# Mutating a minibinder against a Nocardia recombinase domain

The target is a resolvase/invertase-type recombinase catalytic domain-containing protein from Nocardia.

Target sequence: MGSEPTALGYLRRDVSGAQRAWDTTQIRNLAKRLGYHLLTTVEYDAATEDPVGQLISMVQAHGLEALITPTLDHLEGNAEPLVNSCDIITARPEHTYARWAIPQYDTGA

Starting binder: SVLAEANRIIETAVGLSEEQKEEAKRYIREFMRRHPGLSPANYYRAARLIIRAIHQGEDYEDYVRRELFN

The two are predicted to dock like this:
Amino acid sequence: MGSEPTALGYLRRDVSGAQRAWDTTQIRNLAKRLGYHLLTTVEYDAATEDPVGQLISMVQAHGLEALITPTLDHLEGNAEPLVNSCDIITARPEHTYARWAIPQYDTGA
Amino acid sequence: SVLAEANRIIETAVGLSEEQKEEAKRYIREFMRRHPGLSPANYYRAARLIIRAIHQGEDYEDYVRRELFN
Repeated sequence: MGSEPTALGYLRRDVSGAQRAWDTTQIRNLAKRLGYHLLTTVEYDAATEDPVGQLISMVQAHGLEALITPTLDHLEGNAEPLVNSCDIITARPEHTYARWAIPQYDTGA
Repeated sequence: SVLAEANRIIETAVGLSEEQKEEAKRYIREFMRRHPGLSPANYYRAARLIIRAIHQGEDYEDYVRRELFN
């Protein structure tokens, strides 16, 4: 087994707003508390094209076990597009969407 | 504690019934007893692996052992 799983931090700057520095710190602290090596924190914005596809590509390229984000709002309230690729962990509230926790697509829920 | 944190991971899991959460908490407690001396990170990873196993319909023992001790 690997000695430490790797996670990616993720936030949208336009969602964080004034909380961006706090959100970055919270991602780092949560990764440490849960025993992840945090590769980096990716910061996208409203202009980012295909943010989900880019995140999936990073998960696959780096063998990431989890994506850690401040709230699900950074993923437009929907863990489904990513949860087949890795675990999704939110900080507020603290939730774990384990990989494959959503066995089928849910576009509007 | 390490057990308390592992239980918290299970309790905050999305998509598990209360029965599944209780079962996972029983499993992780026994896992820690059977495998003393692992790092906290490995126990947290084990908790996450049992959650995955539940969602996939996998046997807990086989899945966790395979993924953690591979």

All structures and binding effects here are computed predictions, not experimental findings.

## Y27D and L49Y

Neither Y27, in the binder's helix 2, nor L49, in helix 3, holds a steady target contact. Predicted binding by the double mutant surpasses that of the starting design, making it our baseline. Y49 hydrogen-bonds to target E65, which leucine cannot do, and binder T12 and R45 gain hydrogen bonds too. D27 stays off the target, so tyrosine is the likelier contributor, though the two are not separated.

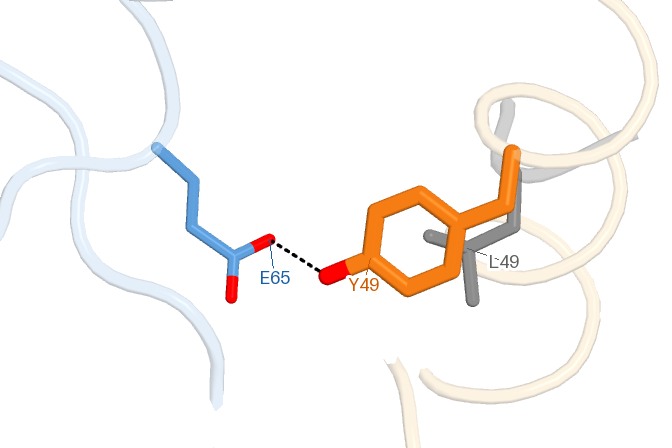
L49Y beside target E65, with the old side chain gray, the new one orange and target residues blue. Only one of the repeated predictions is pictured each time, with dashes for its possible hydrogen bonds; the discussion ignores those that don't recur across predictions.

## L38F, R45K and L68F

Loop residue L38 and helix 4's L68 rest on target M1, while helix 3's R45 contacts S3, P5 and E65. This mutant looks like a worse binder than the baseline in the model. K45 keeps the S3 hydrogen bond and E65 salt bridge but leaves P5, and neither phenylalanine holds M1. Any of these losses could matter.

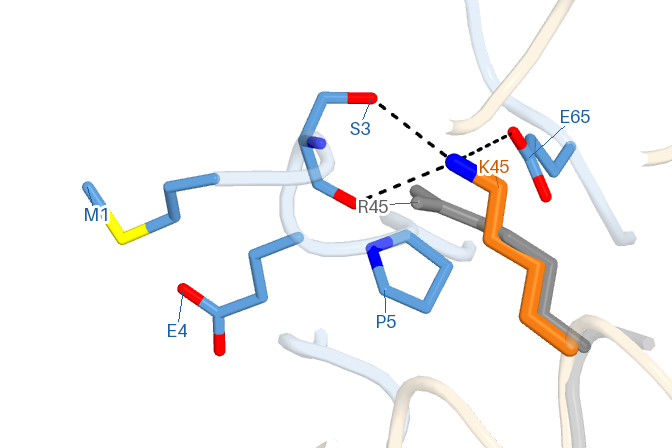
R45K with target S3, P5 and E65.

## T12L

T12, in helix 1, lies against target E94 and H95 and hydrogen-bonds to T96 through both backbone and side chain. Grafting on T12L loosens the predicted grip. Leucine keeps the backbone bond and E94 contact but loses the rest, suggesting that threonine's small, hydroxyl-bearing side chain suits this strand edge.

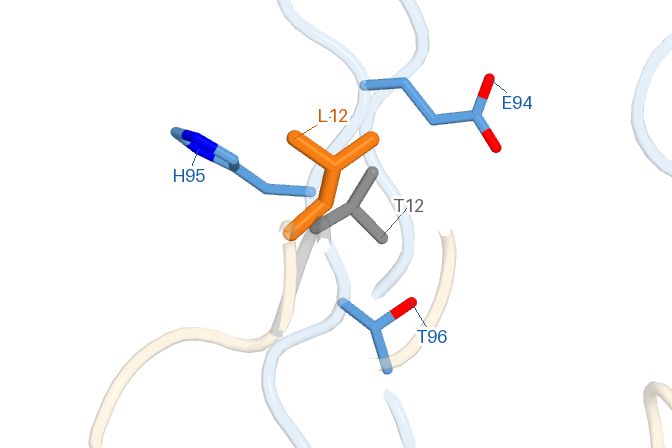
T12L with target E94, H95 and T96.

## R52Y and H55K

In helix 3, R52 forms a salt bridge with target D87 and lies along R99, while H55 grazes A98. Computed binding trails the baseline by a wide margin. Y52 still meets R99 but cannot form the salt bridge, and K55 only brushes W100. The lost charge pair is a plausible cause, though lysine may share the blame.

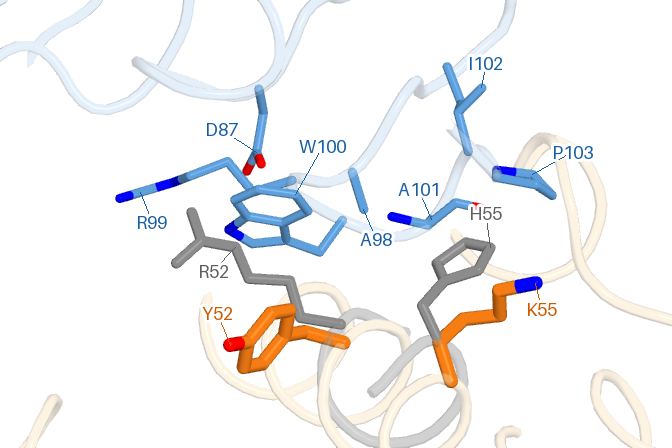
R52Y and H55K with target D87 and A98 to W100.

## I9F and V14M

Helix 1's I9 sits on target L34. V14, in the following loop, nestles against H95 and Y97 and pairs its backbone with T96. The mutant is predicted to be a far worse binder. It has no reliable docked position, perhaps because one or both larger side chains crowd the pairing with the strand.

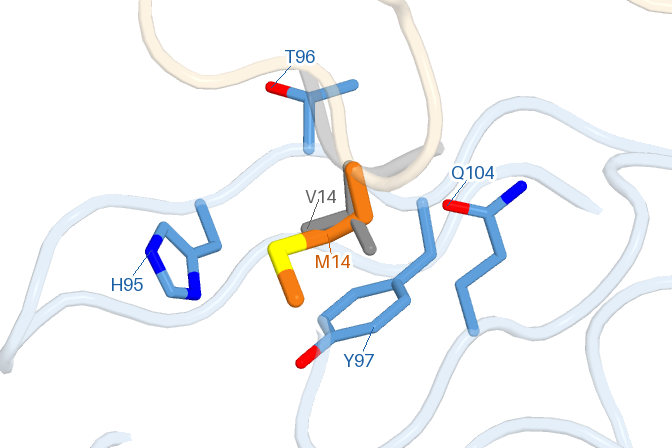
V14M, laid onto the baseline pose, with target H95, T96 and Y97.

## H55Q, Y60W and L68M

H55 grazes target A98 from helix 3. In helix 4, Y60 has no lasting target contact and L68 touches M1. Together these mutations improve the modelled grip, and all three join the baseline. Q55 brushes A98 through W100, M68 keeps M1, W60 stays clear, and binder Q56 regains an earlier contact with W100. These modest changes do not tell us which mutation helps.

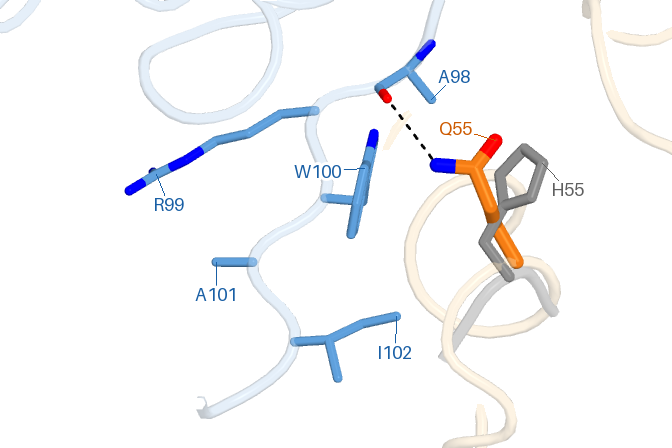
H55Q with target A98, R99 and W100.

## V14L and Y44E

Loop residue V14 sits against the target's H95–Y97 strand, and helix 3's Y44 covers L34. Predicted binding falls far below the baseline, with no convincing pose. Glutamate would put a charge against a hydrophobic residue, and leucine changes the shape presented to the strand. Either could be responsible.

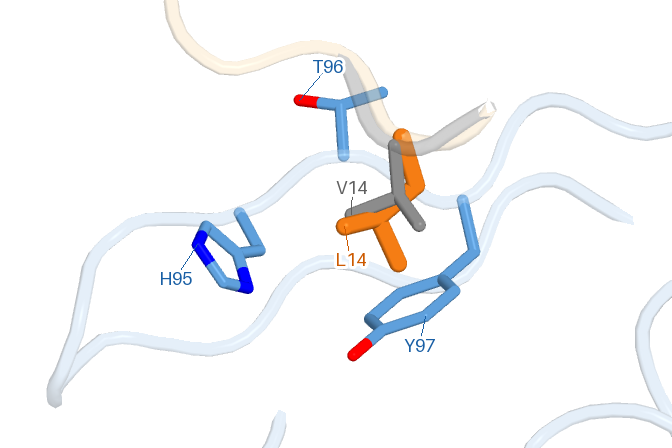
V14L, laid onto the baseline pose, with target H95, T96 and Y97.

## I51M

I51, in helix 3, packs against target A98. The methionine mutant looks like a much worse binder in the prediction. It docks differently, with M51 on W100. Compact, branched isoleucine may help seat the helix in a way that flexible methionine does not.

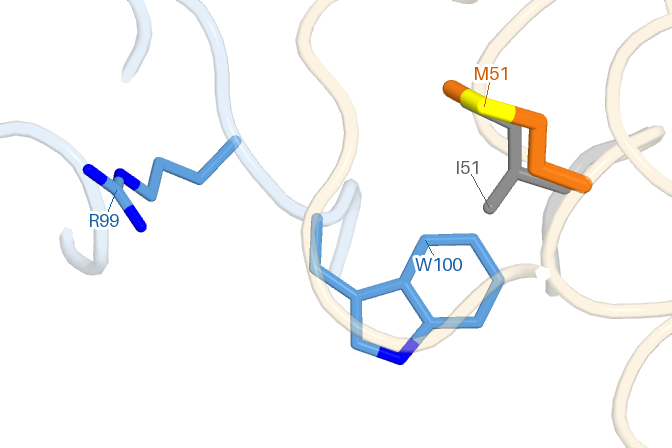
I51M with target R99 and W100, the old binder laid onto the new pose.

## A41P, Y49F and Q56H

Along helix 3, A41 touches target G35, Y49 hydrogen-bonds to E65, and Q56 leans on W100. These mutations greatly loosen the computed grip. P41 keeps G35 and H56 contacts W100 and A101, but F49, lacking the hydroxyl, only skims E65. That lost bond may contribute, as may proline's constraint on the backbone.

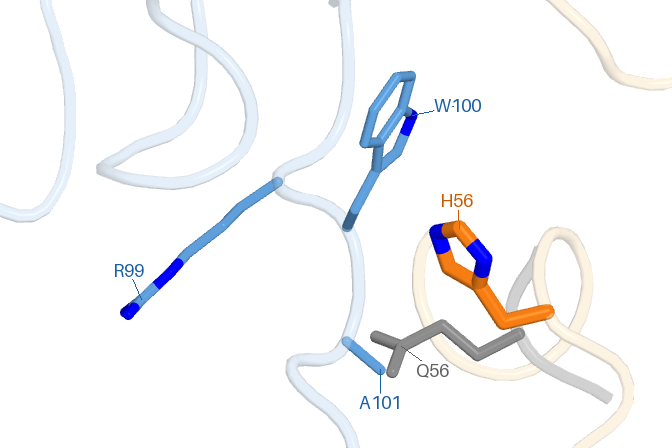
Q56H with target R99, W100 and A101.

## A13N and R45W

A13, in the loop after helix 1, just reaches target T96. Helix 3's R45 bonds to the S3 backbone, covers P5 and pairs with E65. Modelled binding trails the baseline badly, and the binder finds no dependable placement. Tryptophan adds bulk and removes the charge facing E65, a likely cost, although A13N is not tested alone.

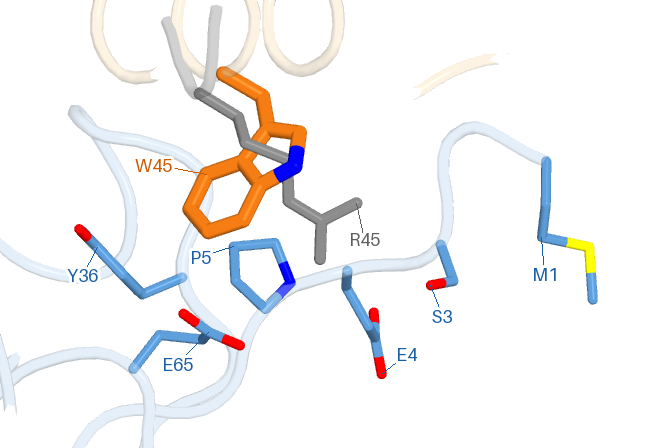
R45W with target S3, P5 and E65.

## T12R, V14T and W60F

T12 and V14, where helix 1 runs into its loop, hold target E94 through Y97; helix 4's W60 has no steady contact. This mutant is expected to bind far worse, and its pose is uncertain. I suspect the two mutations at the strand, but cannot apportion blame from this combination.

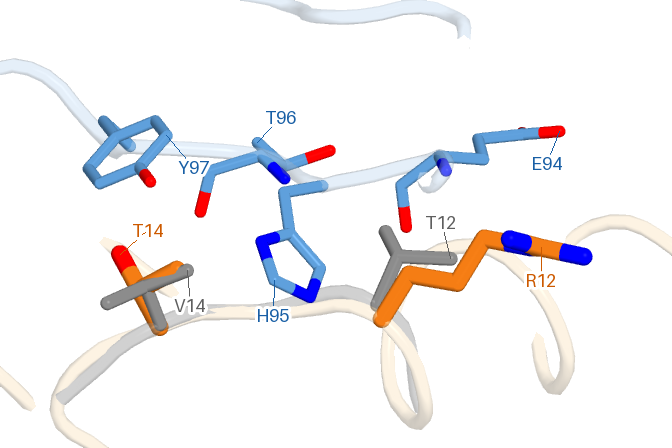
T12R and V14T, laid onto the baseline pose, with target E94 to Y97.

## V14T

Here only the loop valine against target H95 and Y97 changes. Grafting on V14T sharply weakens the predicted grip, leaving no trustworthy pose. Threonine is nearly valine's shape, with a hydroxyl replacing a methyl, so the site apparently needs nonpolar character. This mutation could by itself account for the preceding result.

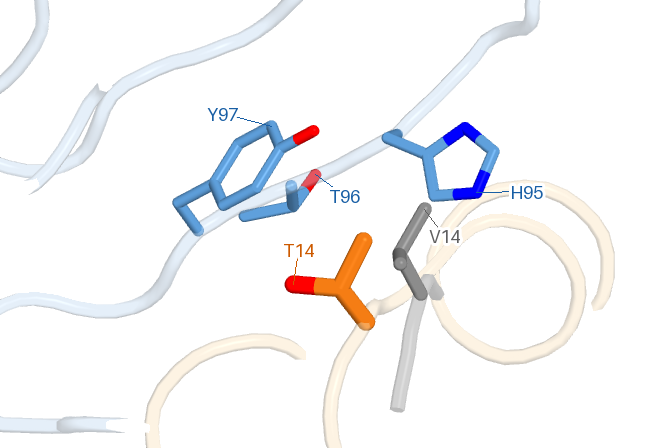
V14T with target H95, T96 and Y97.

## N42Y

N42, early in helix 3, touches target M1. Computed binding by the tyrosine mutant is far below the baseline. Y42 contacts M1 and P5, but the binder shifts and its E5 loses the salt bridge to target R33. The ring seems to fit only by displacing the rest of the interface.

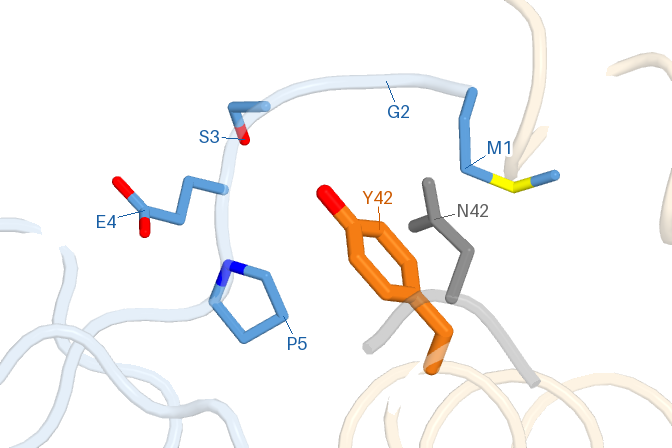
N42Y with target M1 to P5.

## T12N and V14S

We return to T12 and V14, at the junction of helix 1 and its loop, both backbone-paired with target T96. The mutant looks far worse as a binder in the model, with no settled pose. Serine's loss of nonpolar surface fits the V14T result, though N12 may add to the damage.

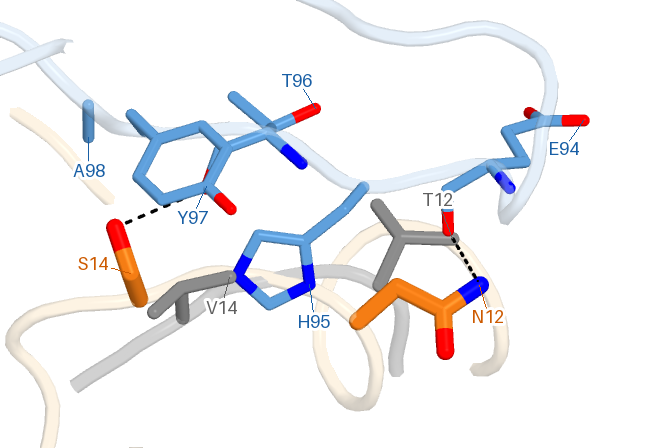
T12N and V14S with target E94 to Y97.

## N42Q

Helix 3's N42, against target M1, is lengthened by one methylene. This improves the predicted grip, and the mutant becomes the baseline. Q42 hydrogen-bonds to the S3 backbone, while binder R52 and Q56 gain bonds to the backbones of E65 and A101. Contacts with M1, and I51's with A98, fall away. Glutamine probably supplies the needed reach without a ring's bulk.

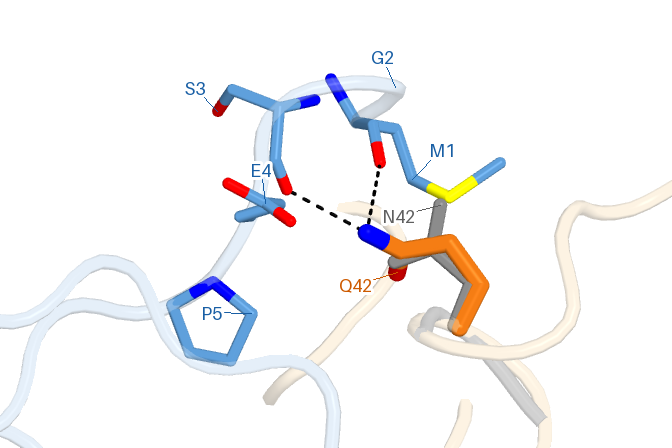
N42Q with target M1 to P5.

## A13Q and R52H

Loop residue A13 skims target T96. Helix 3's R52 pairs with D87, bonds to the E65 backbone and lies along R99. Predicted binding trails the baseline by a long way. Q13 gains a hydrogen bond to T96, but binder T12 loses one. H52 keeps only a hydrogen bond to D87. As with R52Y, arginine's reach and charge seem hard to replace, though neither mutation is isolated.

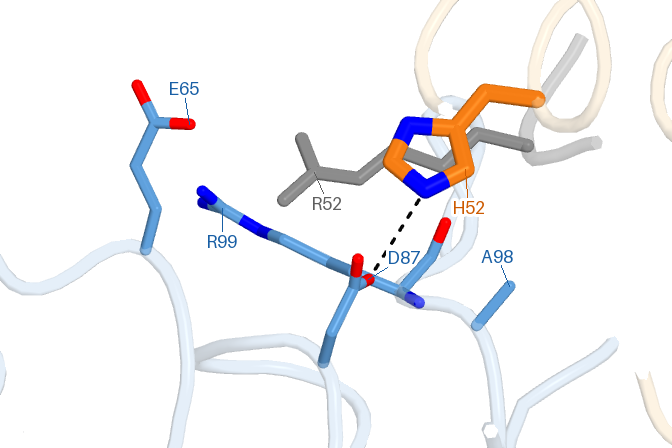
R52H with target E65, D87 and R99.

## Q42H

Q42, in helix 3, hydrogen-bonds to the backbone of target S3. The histidine mutant is modelled as a much worse binder. H42 rests on M1 instead, and binder R52 loses its bond to E65. Like tyrosine, this rigid ring apparently cannot substitute for a flexible amide.

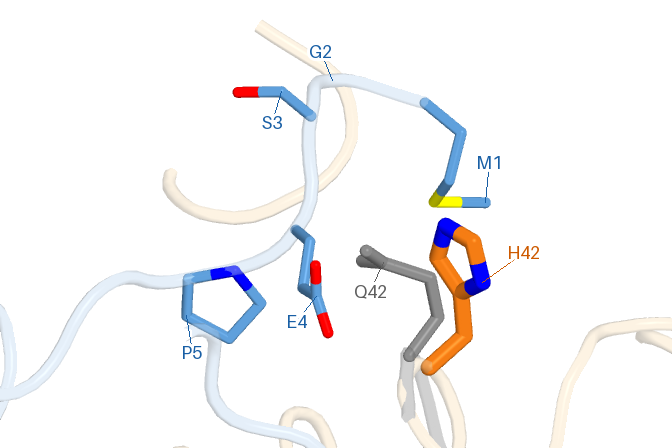
Q42H with target M1 to P5.

## R8H and Q56L

Helix 1's R8 forms a salt bridge with target E94, close to R33. Helix 3's Q56 contacts W100 and bonds to the A101 backbone. The pair greatly loosens the computed grip. H8 hardly reaches R33 or E94, and L56 touches A101 without hydrogen-bonding. Each removes a polar anchor, so both may contribute.

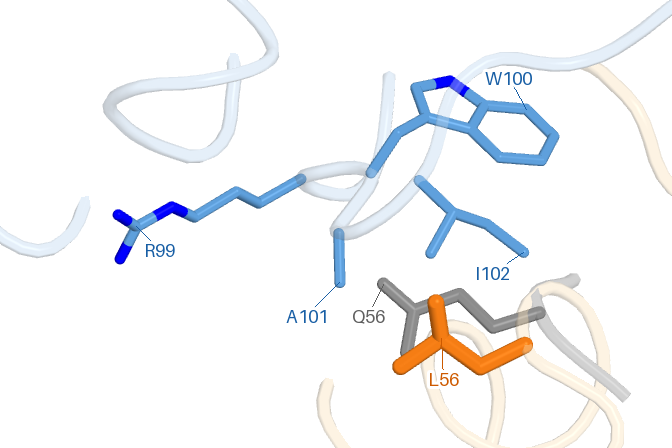
Q56L with target R99, W100 and A101.

## What this target wants

The best design carries Y27D, N42Q, L49Y, H55Q, Y60W and L68M. It is predicted to bind far better than the start, with a confidently modelled interface.

Final binder: SVLAEANRIIETAVGLSEEQKEEAKRDIREFMRRHPGLSPAQYYRAARYIIRAIQQGEDWEDYVRREMFN

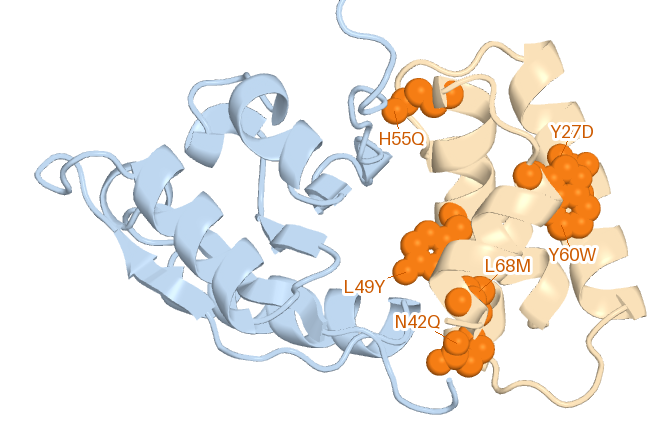
The final complex, with the target pale blue, the binder pale orange and mutated side chains as orange spheres.

The predictions favor backbone pairing with target T96, supported by a hydroxyl-bearing threonine at binder position 12 and a compact, nonpolar valine at 14. Nearby, binder I9 and Y44 cover target L34, while E5 and R8 pair with target R33 and E94.

Along helix 3, they favor long polar side chains: Q42 for the target's S3 backbone, R45 and Y49 for E65, R48 for Y36, R52 for D87, and Q55 and Q56 for the A98–A101 loop. Position 51 prefers isoleucine to methionine. Support is firmest at 12, 14, 42 and 51, where single mutants exist; the rest depends on combinations or contacts alone.

The model argues against leucine at 12, polarity at 14, rings at 42 and, less certainly, added bulk at 14 or replacing the arginines that face target acids.